# Reading a nanobody's interface with a Shewanella GIY-YIG protein

The starting design is a nanobody that rests all three CDR loops against its target, a GIY-YIG domain-containing protein from Shewanella.

Target sequence: MTTSKKPAIVASAWFLYMVKCHNGHLYTGVTTDVSRRFAEHQAGGVKAAKFLKGKGPLTLVYQESQPDRSRALKREIAVKKLTRKQKLAMIASYENAQAKAT

Starting design: EVQLVESGGGVVQPGGSLRLSCAASGFTISSYHMAWYRQAAGIERELIASIDVVGFTDYVDSVKGRFTISRDNSENTMYLQMNSLRAEDTGLYYCARMAFTPYGSTYWGQGTLVTVSS

Structure prediction before any mutation:
Amino acid sequence: MTTSKKPAIVASAWFLYMVKCHNGHLYTGVTTDVSRRFAEHQAGGVKAAKFLKGKGPLTLVYQESQPDRSRALKREIAVKKLTRKQKLAMIASYENAQAKAT
Amino acid sequence: EVQLVESGGGVVQPGGSLRLSCAASGFTISSYHMAWYRQAAGIERELIASIDVVGFTDYVDSVKGRFTISRDNSENTMYLQMNSLRAEDTGLYYCARMAFTPYGSTYWGQGTLVTVSS
């Protein structure tokens, strides 16, 4: 017996993402809205991360879903400790999956 | 085609151990974020363990120290070693290839049943 629709509780989706600077440096962040956060970084105003100011043009090169804020923050810490080679491996896997999304 | 086939479930006493396997085909397991989920009766599927393309692992608090996710890239297979099993661990265990974005697809196996009888 189906009793009702799932309650209208909006679960926040969290994401880890990476941005590539003009000079190739990589920035890691977390957010609930990657498109908005990236646009804020691109605009370069008060909402942009200090690390990214003046380093455009910026490219969004990676994103992944996380189940909640706590998991996203733990993931961010872990990813920030990775070598550049490891981060590039993550980016390559993401790009390949996007190109073959069928 | 992408396929994920779980195995290794069964009936076990509290305190016992089981090792679940997830054989993957149609893709290279090391190129994707992989996870184990479980579903107890009346509950939505819960992410319990994950492993990423660079080998980082993560666990929900309820299984930390008891469960270990791993993979064997030469066998294209992911594992979940479950030790110190408890009645609350009873449920269907699913292997998943996780989407990177909200618009991507998560791929699931059929599930393997774990019953911890007290």

Numbering runs sequentially along each chain, not by an antibody scheme. CDR1 hydrogen-bonds to target Y62 and S93, CDR2 sets acidic residues against target R71, K74 and R75, and CDR3 lies on a patch including target F15, Y62 and Y94. All structures and outcomes here are computed predictions, untested by experiment.

## Variant 1

Binder D52 forms a salt bridge with target R75, while binder F100 rests on target Y62, Y94 and A97. Is it favourable to combine D to Y at position 52 with F to H at position 100?

No, the prediction is strongly unfavourable, and no reliable pose emerges. Losing the charge pair or making the aromatic contact more polar could each be responsible.

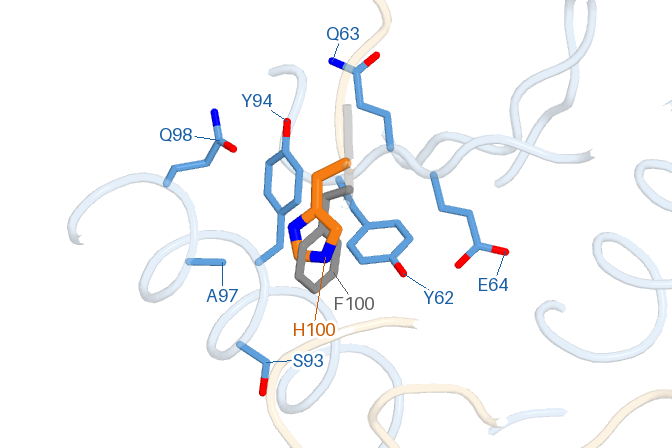
F to H at position 100, with the old side chain gray, the new one orange, and target residues including Y62, Y94 and A97 blue. Only one of the repeated predictions is pictured each time, with dashes for its possible hydrogen bonds; the text follows the consensus of the predictions, so the two can differ.

## Variant 2

S105, in CDR3, has no lasting contact with the target. Does S to Y at position 105 damage binding?

It doesn't; predicted binding improves, making this the best design so far. The tyrosine lies against target K5, K6 and P7, and the pose shifts, adding hydrogen bonds involving target T3 and A8. The ring probably gives proline and the lysines' hydrocarbon stems a broad surface to rest on.

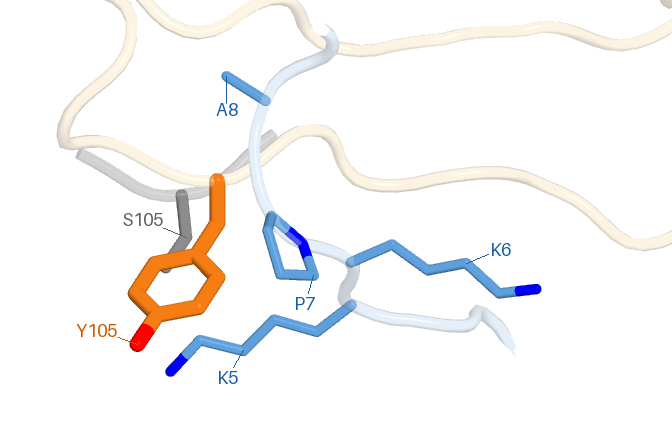
S to Y at position 105, beside target K5, K6, P7 and A8.

## Variant 3

Binder D52 pairs with target R75, and binder T106 shares a backbone hydrogen bond with target K6. How would you categorise D to Q at position 52 with T to Q at position 106?

They are predicted to reduce affinity sharply, leaving no dependable pose. Glutamine, like tyrosine, lacks the charge that complements target R75, which casts suspicion on position 52 without isolating it.

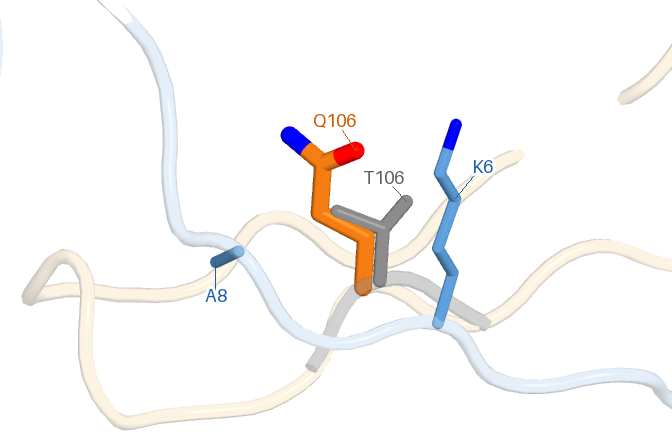
T to Q at position 106, beside target K6 and A8.

## Variant 4

Binder Y105 covers target K5 to P7, next to the backbone bond made by binder T106. Is Y to F at position 105 with T to A at position 106 neutral?

No, it is predicted to be detrimental. Both replacements keep those contacts, so the contacts do not explain the decline.

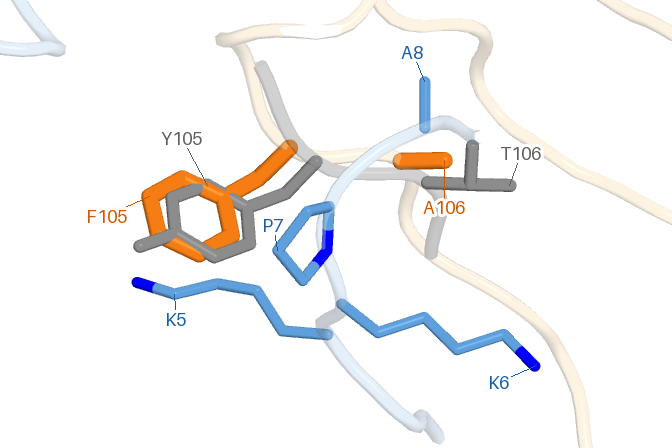
Y to F at position 105 and T to A at position 106, beside target K5 to A8.

## Variant 5

P102, in CDR3, leans on target V10 and F15. Does P to G at position 102 give tighter or looser binding than the best design so far?

Looser, as modelled. Glycine only grazes target A8, and although neighbours gain contacts, binder F100 loses its backbone bond to target S65. Removing proline's ring probably costs both nonpolar surface and loop rigidity.

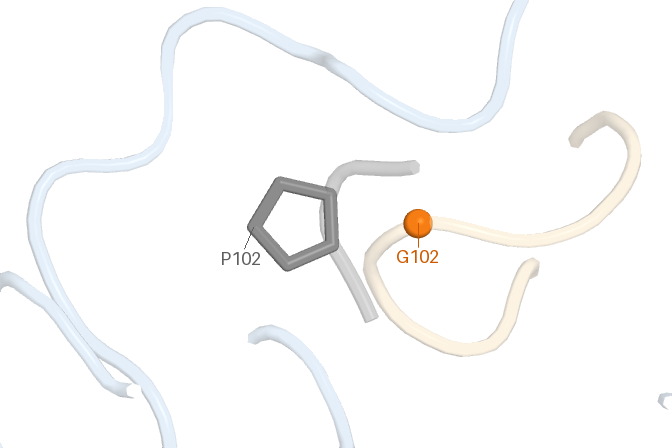
P to G at position 102, with the old binder laid onto the new pose.

## Variant 6

H33, in CDR1, hydrogen-bonds to target Y62 and touches E64; F56, in CDR2, sits on target A78 and L82. Could you say whether H to N at position 33 with F to H at position 56 is favourable?

Yes, the predicted gain is large, and both substitutions carry forward. Binder N33 hydrogen-bonds to target Y62 and E64, while binder H56 only brushes target R75 and A78. Framework L47 now meets target P67 and R71. The compact amide may suit this polar site better, but neither substitution can take sole credit.

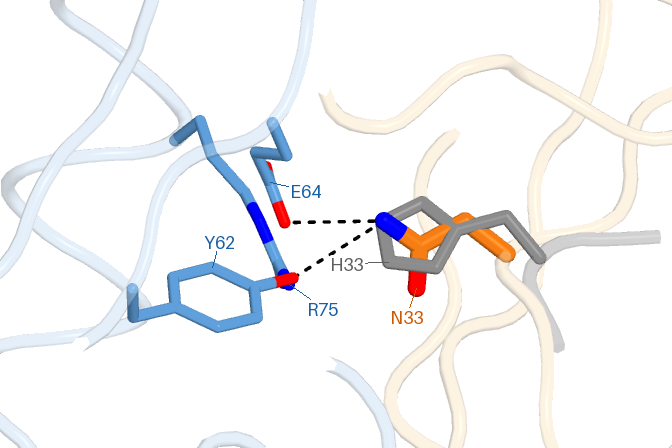
H to N at position 33, beside target Y62, E64 and R75.

## Variant 7

Binder V54 contacts target L82 and Q86, and binder T101 contacts target Q63 and Y94. Does V to F at position 54 with T to H at position 101 harm binding?

It does; predicted binding suffers greatly. The phenylalanine meets target Q86 and M90, the histidine keeps only target Q63, and binder N33 loses its bond to target Y62. The larger side chains may disturb how the loops sit.

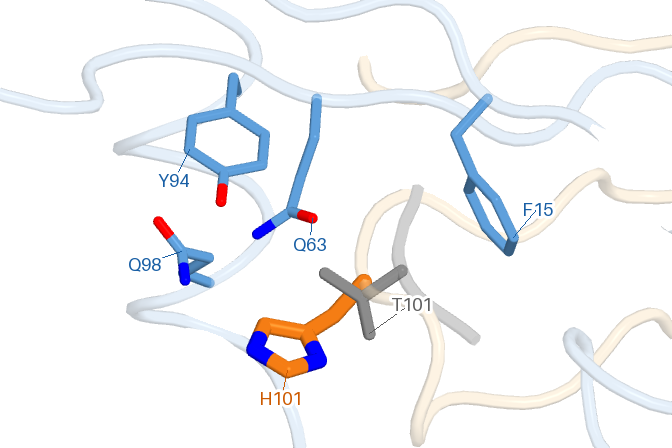
T to H at position 101, beside target F15, Q63, Y94 and Q98.

## Variant 8

Binder F100 spans target Y62, Y94 and A97, while binder Y105 covers target K5 to P7. Would you class F to N at position 100 with Y to W at position 105 as enhancing, reducing or neutral?

The prediction is affinity-reducing. Tryptophan keeps the same partners, but asparagine retains only target Y94. Lost aromatic packing at position 100 is a plausible cause, though the tryptophan may contribute.

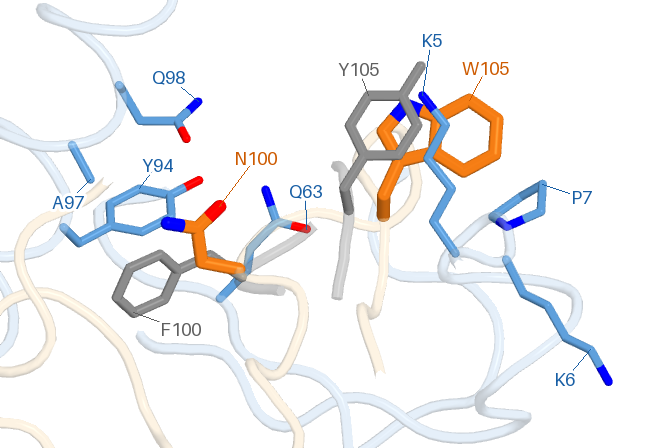
F to N at position 100 and Y to W at position 105, with target residues including K5, P7, Y94 and A97.

## Variant 9

Y59, in CDR2, makes a backbone hydrogen bond to target K74. Is Y to H at position 59 neutral for binding?

Yes, it is computed to be about neutral, and is not kept. Histidine merely skims target R71 and K74, suggesting that the original bond contributes little.

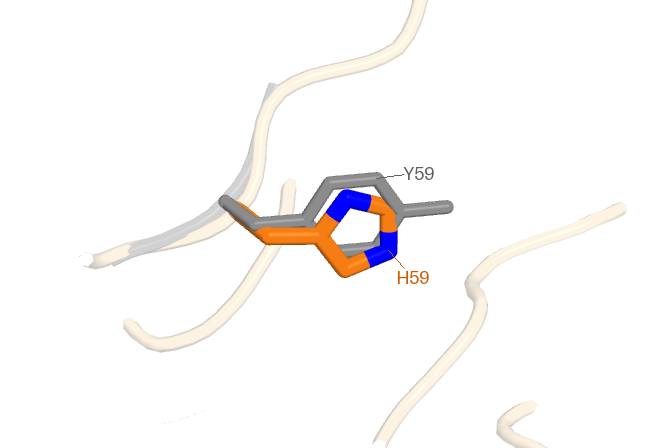
Y to H at position 59, with no target residue near enough to draw.

## Variant 10

Binder P102 rests on target F15, and binder T106 bonds to the backbone of target K6. Does P to A at position 102 with T to A at position 106 tighten or loosen binding?

It is expected to loosen it. Binder A102 still reaches target F15, but binder A106 loses the backbone bond and scarcely meets target P7 and A8. Proline and the branched threonine may help hold CDR3 in shape.

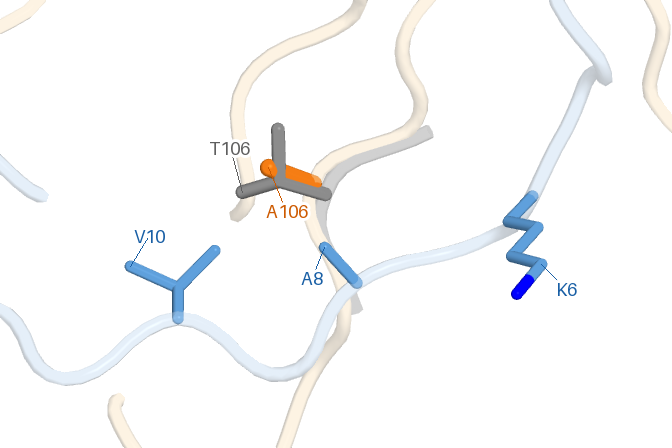
T to A at position 106, beside target K6, A8 and V10.

## Variant 11

Binder T101 lies against target Q63 and Y94, and binder T106 pairs with target K6. Is T to I at position 101 with T to H at position 106 favourable?

No, it is modelled as unfavourable. The pose shifts, isoleucine makes only glancing contacts, and histidine finds no steady partner. Backbone bonds to target E64 and S65 disappear too, perhaps because added bulk pushes the loop out of alignment.

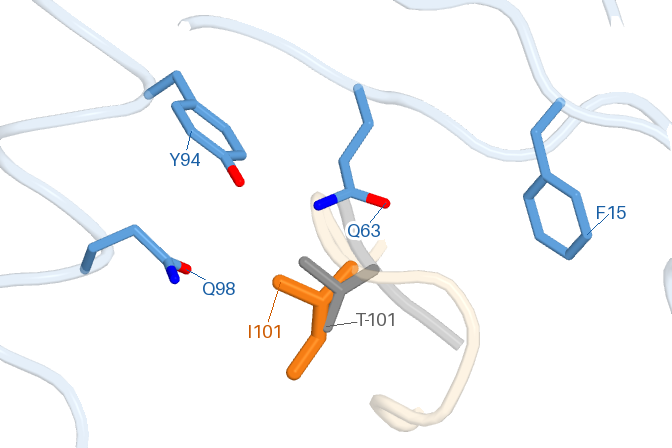
T to I at position 101, beside target F15, Q63, Y94 and Q98.

## Variant 12

Binder F100 sits on target Y62, Y94 and A97, and binder G104 bonds to the backbone of target A8. Does F to Y at position 100 with G to E at position 104 damage binding?

It doesn't; predicted binding improves, and this becomes the best design so far. Tyrosine extends the packing to target E64, and its backbone bond moves from target E64 to S65. Glutamate keeps the bond to target A8 and adds one to Q98. These gains may together outweigh the lost bond between binder N33 and target Y62.

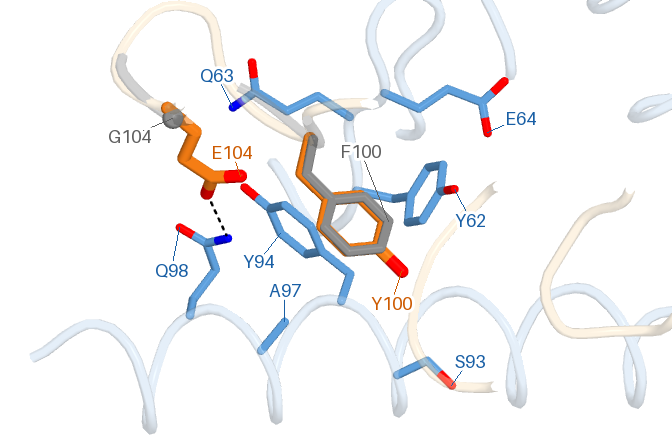
F to Y at position 100 and G to E at position 104, with target residues including Y62, E64, Y94 and Q98.

## Variant 13

Binder Y105 still lies along target K5, K6 and P7. How would you categorise Y to P at position 105?

It is predicted to be strongly affinity-reducing. Proline holds no stable contact, the pose shifts, and binder N33 loses its bond to target E64. Proline removes the aromatic surface and may also bend a stretch that pairs with the target's backbone.

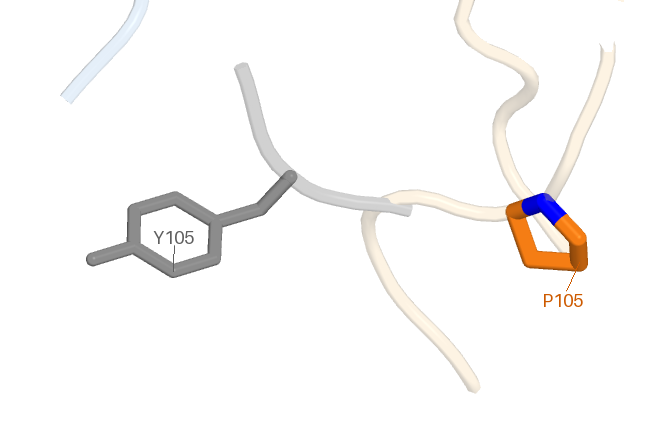
Y to P at position 105, with the old binder laid onto the new pose.

## Variant 14

Binder Y32 touches target A97, and binder Y107 touches target T3 and K5. Is Y to F at both positions 32 and 107 a neutral change?

Yes, predicted binding is about the same, and the tyrosines stay. The new rings keep target A97 and K5, though not T3, so these hydroxyls seem dispensable.

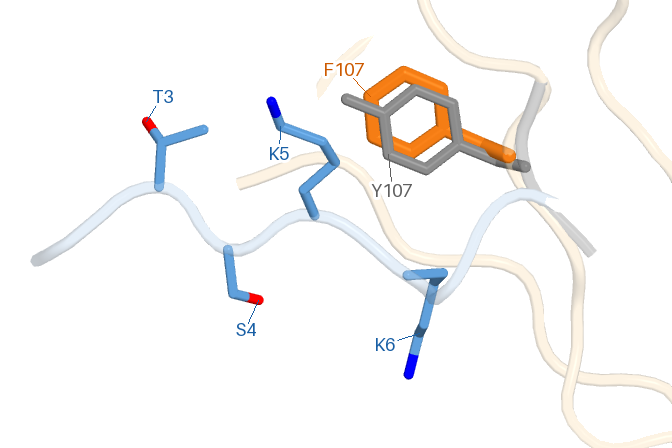
Y to F at position 107, beside target T3, S4, K5 and K6.

## Variant 15

D58, in CDR2, forms salt bridges with target R71 and K74. Does D to S at position 58 make binding tighter or looser?

Neither; the variant is predicted to bind about as well, and aspartate is retained. Serine makes no persistent contact. The salt bridges may repay little more than the cost of stripping water from their charges.

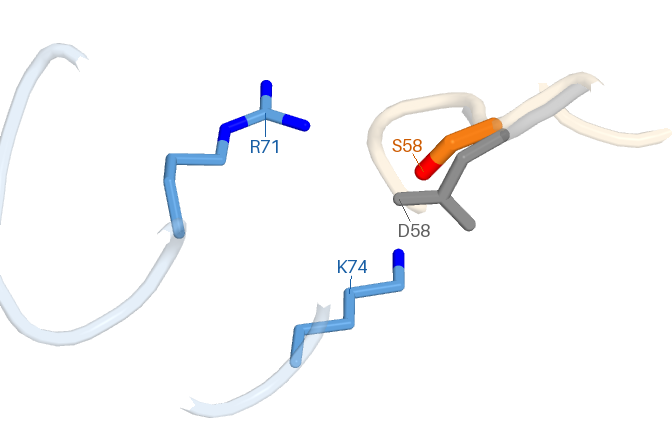
D to S at position 58, beside target R71 and K74.

## Variant 16

Binder V54 now rests on target Q86 and M90, and binder Y105 on target K5 to P7. Is V to G at position 54 with Y to F at position 105 favourable?

No, the prediction is unfavourable. Glycine loses the valine's contacts, while phenylalanine keeps the tyrosine's. The missing valine offers one explanation, but phenylalanine also appears in variant 4, so the hydroxyl may matter.

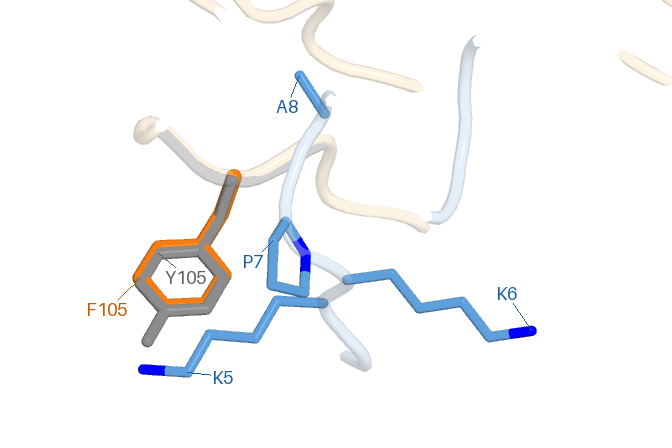
Y to F at position 105, beside target K5, K6, P7 and A8.

## What the predictions favour

Variant 12 is the best overall, ranking far above the start with a confidently predicted interface. It carries N33, H56, Y100, E104 and Y105.

Final design: EVQLVESGGGVVQPGGSLRLSCAASGFTISSYNMAWYRQAAGIERELIASIDVVGHTDYVDSVKGRFTISRDNSENTMYLQMNSLRAEDTGLYYCARMAYTPYEYTYWGQGTLVTVSS

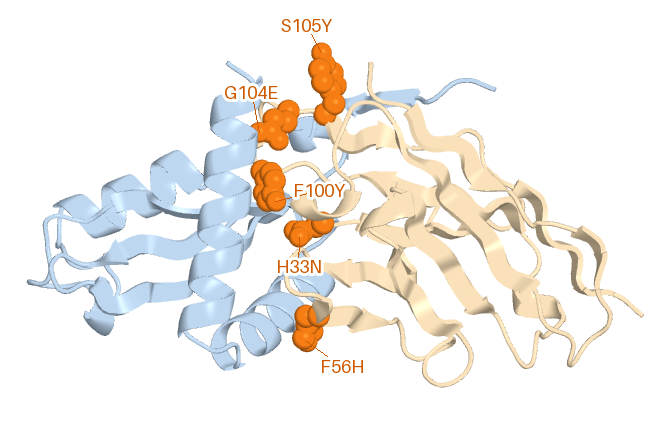
The final complex, with the target pale blue, the binder pale orange and side chains that differ from the start as orange spheres.

The predictions favour a CDR3 that pairs its backbone with the target's N-terminal stretch and with target S65. The clearest preference is for tyrosine at binder position 105, against target K5 to P7. Proline at binder position 102, on target F15, also outperforms glycine.

Paired substitutions give less certain guidance for the binder. They point to tyrosine or phenylalanine at 100, threonines at 101 and 106, and a modest nonpolar side chain at 54. They also suggest asparagine at 33 for target E64, glutamate at 104 for target Q98, and aspartate at 52 for target R75.

Binder positions 32, 58, 59 and 107 tolerate the substitutions tried. The models argue against proline at 105 and glycine at 102 and, more tentatively, against removing the charge at 52, placing a smaller polar residue at 100, or adding bulk at 54, 101 and 106.